Interviewer: The target is a DAGKc domain-containing protein from Rhodospirillales, and its sequence is: MYVIHNPTAGRRNTGRLWNVLDCLASHGIPLKILETQYAGHATELARTAVRQGADMVVAAGGDGTIAEVVAGMMHSDTRLGIIPLGTANVLAHEFNLPFAPKALAAVLGSDGGTPLWPGILKSSDHSRLFVQMVGAGFDAHVVHHIDLGTKRLLGRGAYVLQTVRELPRYQFPSLCVRADGKEYHAASVIVSKGRLYGGPYLLSSDALPGEPGFSVTLFEHGGVSSALMAGISLPQGKMGSLPGVQTVRASHIEITTPEGLPVQADGDPAGMLPFEIMDASGPVVLATG
The template we start from is an 80-residue minibinder: MTEEQIKELAEEFAELADEKLEAGPPNITDEDLEQIDKDFDKIEEKLKKKFGKIDDEELKKYKEFFKKMLKEFLKEEFKQ

Predicted complex (target, then binder):
């Protein structure tokens, strides 16, 4: 079992990581622990683990680390494991993974799992794999500004505060979204594999993360009131009931205008419009117990 | 409420949050949290002075959401 650890994501959760690893080691599971040193490094480490005959690669970090590990283990029979050490941990919530170390170690030591079918985010000069979602519009704007903002020690609530600070500054330009050839205009769009957003919160009940295809949630109305109502409605599971919010299924999505608007993937900055979204060539098997 | 009114409320909230973070002691007391209610009353007065009539029901909804969020944020940042 290879464990790929992002030490920047796990600083607060060091105890969870070591307790899970102690449980695995106490059951005679051989462990090789590798630490990431830069963005994209988890993909390289995962590829190496697959070439060395790993039967499981464990991503210990946030959703972005999971996406990098998955990219490195595509086209293999290697199983994916997750130790959630991030802030939101959307995939862990999506698949109902236990956070308690003993229960999580039992999941990682079990046979079988559940398919997870990744997406590809593609621009003119590169592509990247994502496992949960791609966003364009206000949420992507916020994600990019957190990375560019004043350096501070941030708690769990600080992301929400930053979101409110960006509300009066964002212009809510209209996006041109093409989903399976059909054109839409929206202030924001989220293209998701899973049902959840921001942690355990329901975004799209019809999402199928184990199958090809995407749930495309279109937020037709821009402006501060619509964005604030979306934020209020998200923890209540009522975002889909808001005026001007619709969800469609699609296998191919293009977002082309306005050029230069920020994009987020799996909670990290992912470049600027334009881009297209398509399914990866196949699934990985996630250990779920 | 209009978009301009909601935008002004968001700006006033952000300024209040900055003031609490800048002035905040290592230990936030229950009195500090109760002062937040009074601070939001002042924000409401400011908005009504600037815009005149505001939809009271909608203002109350947004005000209570911002108050709850700020109180929880301060508890997590300073009561640890």
Everything said here about structure or binding is a computed prediction, obtained by scoring modelled interfaces, and none of it has been measured.
The first mutant carries four substitutions in the binder: F13→Y and A14→Q on helix 1, F73→W and E76→K on helix 3. Should I expect them to boost the predicted binding?

Designer: No, expect a steep decline; this mutant is predicted to be far worse. In the template, F13 packs on the target's L161 and V164, A14 on R165, and F73 on G157, A158 and L161, while E76 forms a salt bridge with R156. The model finds no dependable placement for the mutant, so its new contacts can't be read. One likely factor is charge: K76 would put a positive side chain where the template pairs a negative one with R156. The four changes arrive together, so none can be blamed alone.

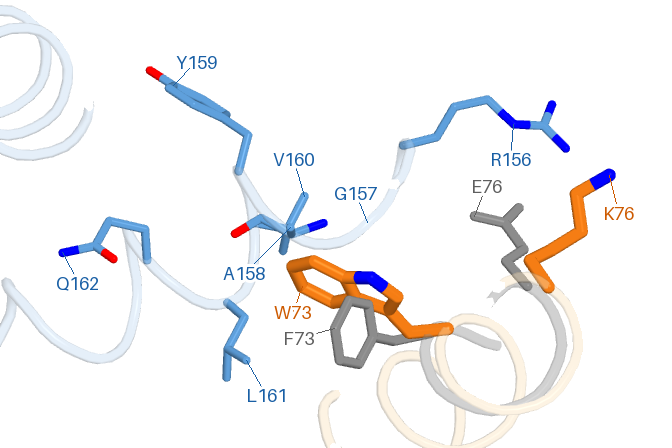
F73→W and E76→K laid onto the earlier design's pose, near target residues R156, G157, A158 and L161, with old side chains gray, new ones orange and target residues blue. In every panel, a dashed line is a polar contact in that particular model; the description keeps to bonds found in a majority of the models.

Interviewer: So the template is unchanged. Next is A17→E on helix 1 with Y62→F on helix 3. After these, is the binder predicted to bind the target more or less avidly?

Designer: Less avidly, it seems; the prediction is plainly worse. A17 is a small residue resting on the target's L161, and Y62 packs on L228, M229 and I232, along one of the target's helices. The mutant again has no pose worth trusting. My inference is that a charged glutamate suits the greasy L161 poorly, but the pair doesn't show which substitution does the harm.

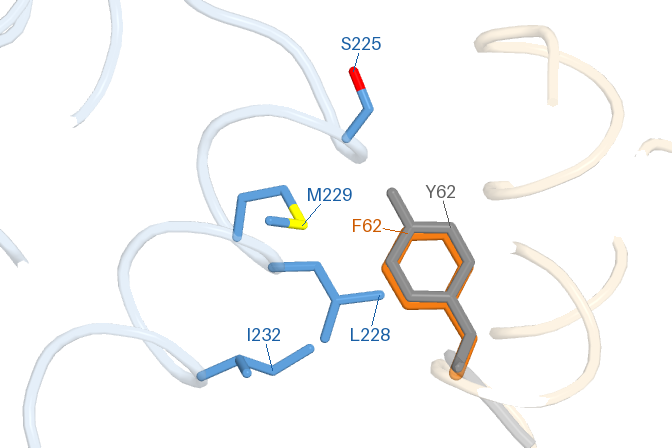
Y62→F beside target residues S225, L228, M229 and I232.

Interviewer: Still on the starting template, then: I6→A and A14→L, both on helix 1. What do they do to the binder's predicted affinity for the target?

Designer: They raise it, according to the predictions, so this mutant becomes the template. A6 still packs on V224 and S225 despite being smaller. L14 keeps the contact with R165 that A14 had and adds L161 and V164. A larger nonpolar side chain probably suits those two nonpolar neighbors, though the pair was not separated. Elsewhere, Y62 gains a hydrogen bond to the backbone of S225, while E11 loses its packing on P168.

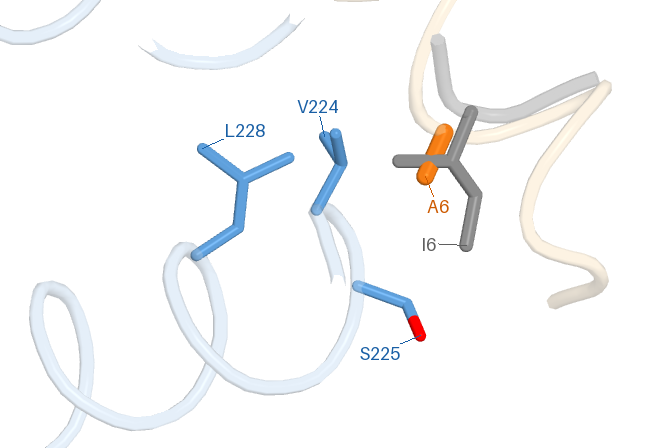
I6→A near target residues V224, S225 and L228.

Interviewer: On that new template, take E3→D and L14→G on helix 1, plus Y62→F and K63→Y on helix 3. Is this a gain-of-affinity set?

Designer: No, it is predicted to reduce affinity. D3 keeps a hydrogen bond to the backbone of S225 but loses the one to V224, along with the bond to the S225 side chain. G14 has only a faint contact with R165, where L14 packed on L161, V164 and R165. F62 still packs on L228 and I232 but gives up M229 and the S225 hydrogen bond. Position 63 has no steady contact before or after. Losing the whole leucine side chain is a plausible cause, but it is one change among four.

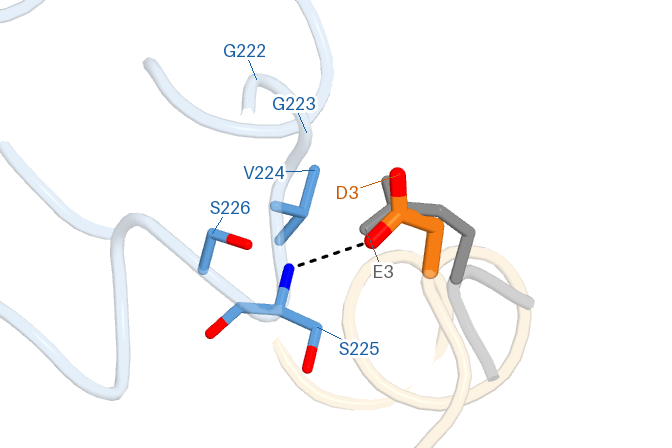
E3→D near target residues G223, V224 and S225.

Interviewer: The template stays, with A6 and L14. Now M1→I at the start of the chain, D18→Q on helix 1, and Y62→V and F66→Y on helix 3. Can I order this mutant without worrying about losing binding?

Designer: No, binding likely drops. In the template, M1 only grazes S225, D18 forms a salt bridge with R165, Y62 covers L228, M229 and I232, and F66 packs on V164 and L228. The mutant's interface isn't modelled with confidence. Glutamine carries no charge, so it can't replace D18's salt bridge with R165; that may contribute, but the other three changes could matter as much.

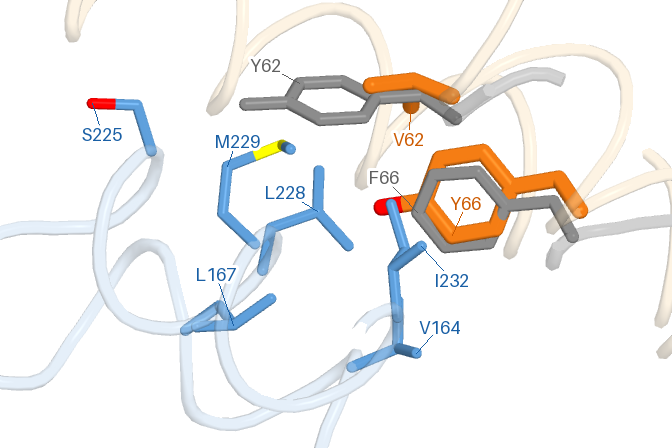
Y62→V and F66→Y near target residues V164, L228, M229 and I232.

Interviewer: Same template, two substitutions: D18→Y on helix 1 and F73→Y on helix 3. I would like to ask, if you don't mind, whether they are bad news for the binding of the binder.

Designer: Yes, very bad news, as far as the predictions go: far worse than the template. Tyrosine, like glutamine, has no negative charge to offer R165. At the other site, F73 packs on G157, A158 and L161, and tyrosine would bring a polar hydroxyl to those mostly nonpolar neighbors. Either could be the problem, and the mutant's uncertain pose doesn't help us choose.

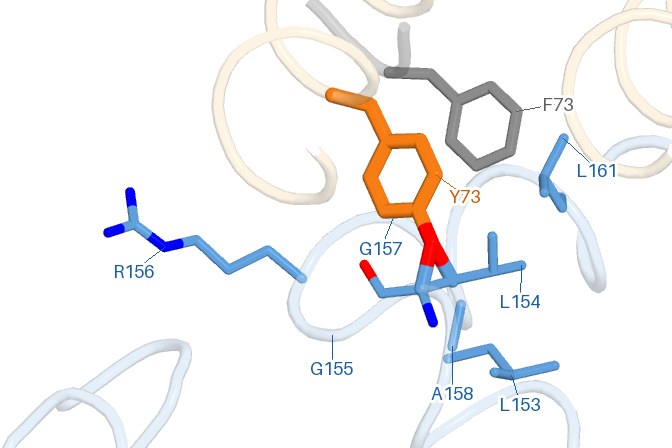
F73→Y near target residues G157, A158 and L161.

Interviewer: Keeping the template, let's consider K7→Q on helix 1 with K61→Q, F66→L and E76→S on helix 3. Should I expect a boost in predicted binding?

Designer: No, expect no real change; the mutant is predicted to be about level with the template. Q7 packs on P168 where K7 packed on V224. Q61 remains at the fringe, near M229 and I232. L66 touches V164 and L228 only lightly, and S76 loses the hydrogen bonds that E76 makes to the backbone of R156 and G157. Against that, Y62 gains packing on S225 and F65 on L228. Those gains may offset the losses, though the contacts don't prove it.

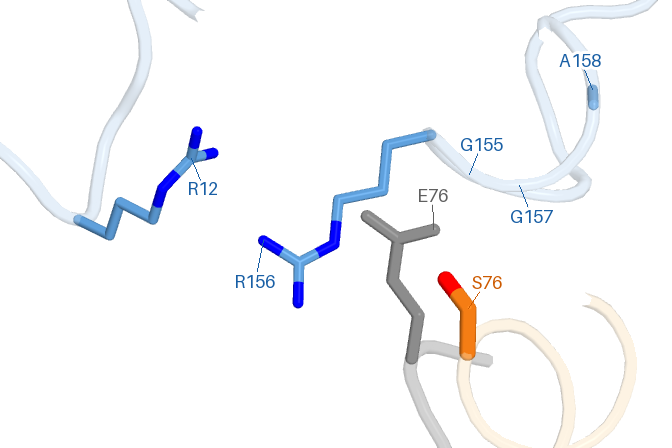
E76→S near target residues G155, R156, G157 and A158.

Interviewer: The template holds. What about K7→M on helix 1 together with F66→V on helix 3: is the mutant expected to hold the target more avidly or less?

Designer: Less avidly, according to the predictions, and by a wide margin. K7 packs on V224, and F66 on V164 and L228. Valine is much smaller than phenylalanine, so it probably offers less surface to those two residues. M7 is nonpolar and of similar length to lysine, so its effect is harder to guess. With no reliable pose and two changes at once, the cause stays open.

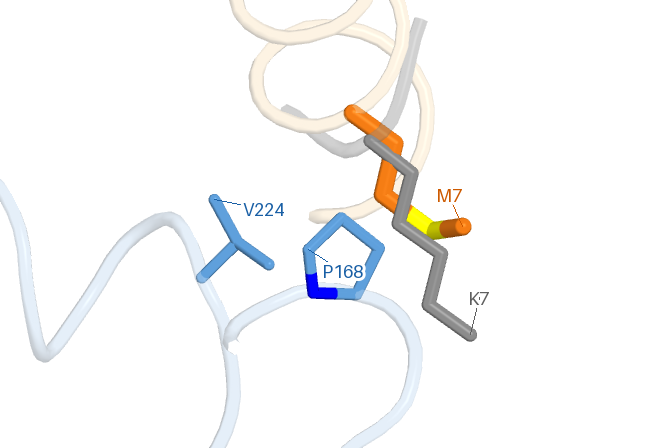
K7→M near target residues P168 and V224.

Interviewer: Again from the same template: E3→R and L14→A on helix 1, E76→G and E77→L on helix 3. What do they do to the predicted affinity?

Designer: They are predicted to lower it severely. E3 is a busy residue, packing on G223 and V224 and hydrogen bonding to S225 and to the backbone of V224 and S225. Arginine reverses its charge, G76 has no side chain to reach the backbone of R156 and G157, and A14 gives back the bulk that L14 supplied. E77 merely brushes A158. Several useful groups disappear together, which probably explains the size of the drop but not each one's share. The mutant's own contacts are too uncertain to use.

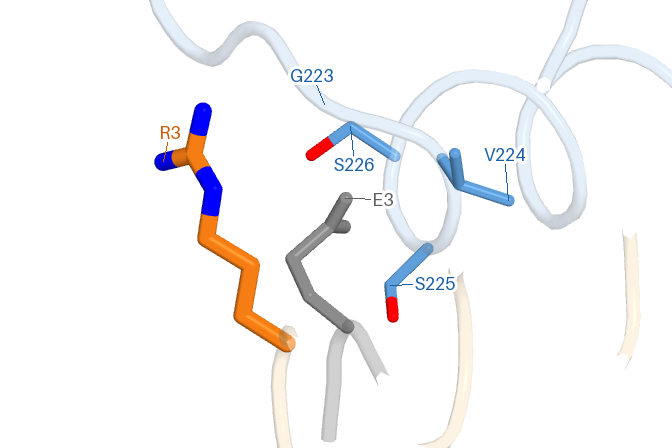
E3→R near target residues G223, V224 and S225.

Interviewer: With the template still in place, the next mutant has E3→D and E11→V, both on helix 1. Is it a gain-of-affinity mutant?

Designer: No, affinity is predicted to be about unchanged. D3 keeps its packing on G223 and V224 and its hydrogen bonds to the backbone of V224 and S225, losing only the bond to the S225 side chain. The binder's own backbone at M1 gains a hydrogen bond to S225. V11 touches P168 as lightly as E11 did. Aspartate keeps the negative charge on a shorter side chain, which probably explains why so much survives.

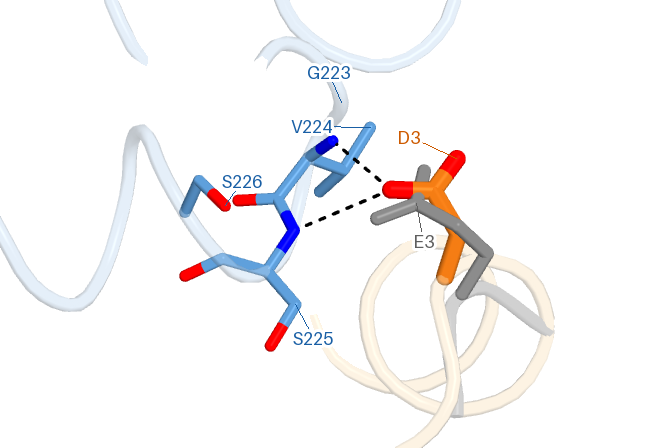
E3→D near target residues G223, V224 and S225.

Interviewer: No change of template, then. Now E3→Y on helix 1 and F73→Y on helix 3. Can I order that without worrying about losing binding?

Designer: No, binding likely drops, and heavily. Y3 has no negative charge and is far bulkier than glutamate, so it is unlikely to reproduce E3's contacts with G223, V224 and S225. Y73 again puts a hydroxyl near G157, A158 and L161. F73→Y has now appeared in two mutants predicted to be far weaker, each time with a partner, so suspicion grows without becoming proof. This pose is not dependable either.

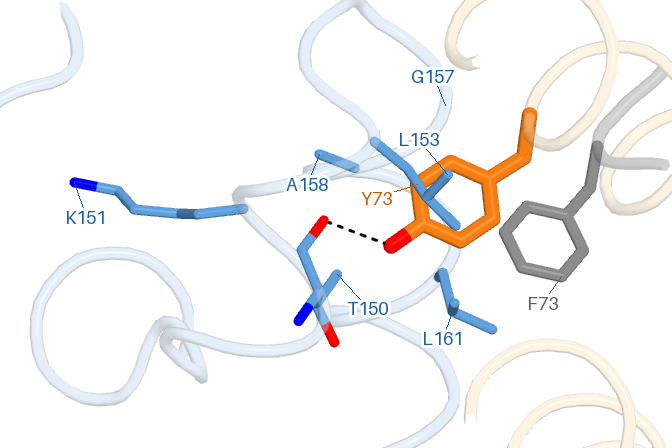
F73→Y near target residues G157, A158 and L161.

Interviewer: From the A6 and L14 template once more, A10→V on helix 1 and Y62→F on helix 3. I would like to ask, if you don't mind, whether this is bad news for the predicted binding.

Designer: No, it's good news: the mutant is predicted to be far better, and it becomes the template. A10 only grazes V164, whereas V10 packs on P168. F62 loses Y62's hydrogen bond to the S225 backbone but still packs on L228, M229 and I232, and adds S225. M69 also gains contact with V164. More nonpolar surface against nonpolar neighbors is the likely reason. Y62→F was also in two mutants predicted to be weaker, so its effect may depend on its companions.

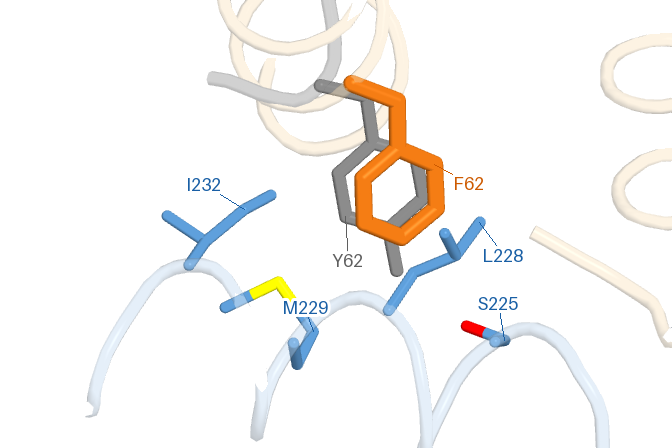
Y62→F near target residues S225, L228, M229 and I232.

Interviewer: On this newer template, with V10 and F62 in place, we have E3→D and E11→L on helix 1, and F66→L and M69→V on helix 3. Should I expect a boost in predicted binding?

Designer: Yes, a boost is likely, and this mutant becomes the template. D3 keeps all of E3's contacts with G223, V224 and S225. L11 still packs on P168. L66 holds V164 but lets go of L228, which V10 and F65 now contact. V69 keeps V160 and exchanges V164 for L161. E76 also picks up G155. The nonpolar contacts seem to be redistributed rather than lost, and the credit belongs to the set.

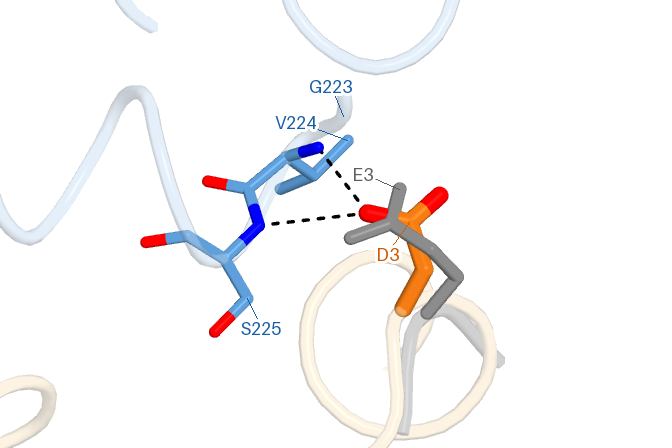
E3→D near target residues G223, V224 and S225.

Interviewer: Building on that, E15→D on helix 1 and Q80→N at the end of the chain. After these, is the predicted binding more or less avid?

Designer: Apparently neither; binding is predicted to be about the same. Neither position has a steady contact with the target in either version, and both swaps are chemically mild. That fits the flat result, and the template stays put.

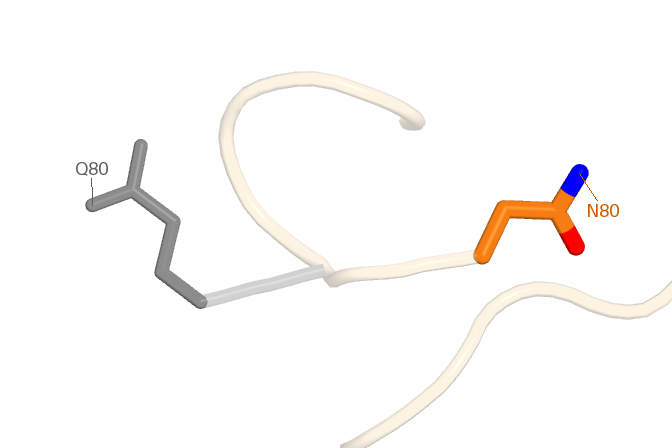
Q80→N, with the old binder laid onto the new pose and no target residue close enough to be drawn.

Interviewer: Which design finishes as the overall best?

Designer: The one with E3→D, I6→A, A10→V, E11→L, A14→L, Y62→F, F66→L and M69→V. It is predicted to bind far better than the starting design, through a confidently modelled interface. Its sequence is: MTDEQAKELVLEFLELADEKLEAGPPNITDEDLEQIDKDFDKIEEKLKKKFGKIDDEELKKFKEFLKKVLKEFLKEEFKQ

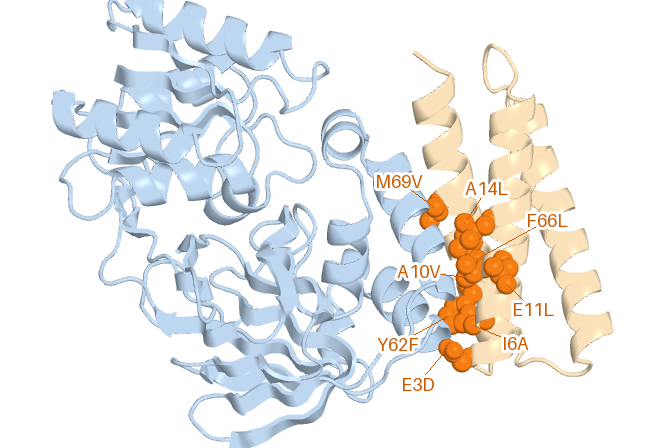
The whole final complex, with the target in pale blue, the binder in pale orange and the side chains that differ from the start as orange spheres.

Interviewer: What does this target want from a binder?

Designer: The predictions favor a nonpolar core with acidic residues around it. On helix 1, F13 and L14 cover L161, V164, R165 and P168, with V10 and L11 also on P168. On helix 3, F62 and F65 serve the stretch from S225 to I232, while L66, V69 and F73 cover V160, L161, V164, G157 and A158. Keep phenylalanine at 73: tryptophan and tyrosine appear only in mutants predicted to be far weaker, though always with partners. At 14, leucine is the favored choice. At 66, leucine appears in a level mutant and a better one, valine and tyrosine only in weaker ones.

Around that core, a short acid at 3 suits the backbone of V224 and S225, D18 pairs with R165, and E76 reaches the backbone near R156. Avoid arginine or tyrosine at 3, loss of the negative charge at 18, and lysine or glycine at 76; serine there came through without a clear predicted loss. A glutamate at 17, facing L161, also looks risky. Most of these substitutions were tried in groups, so treat each as a lead to test singly.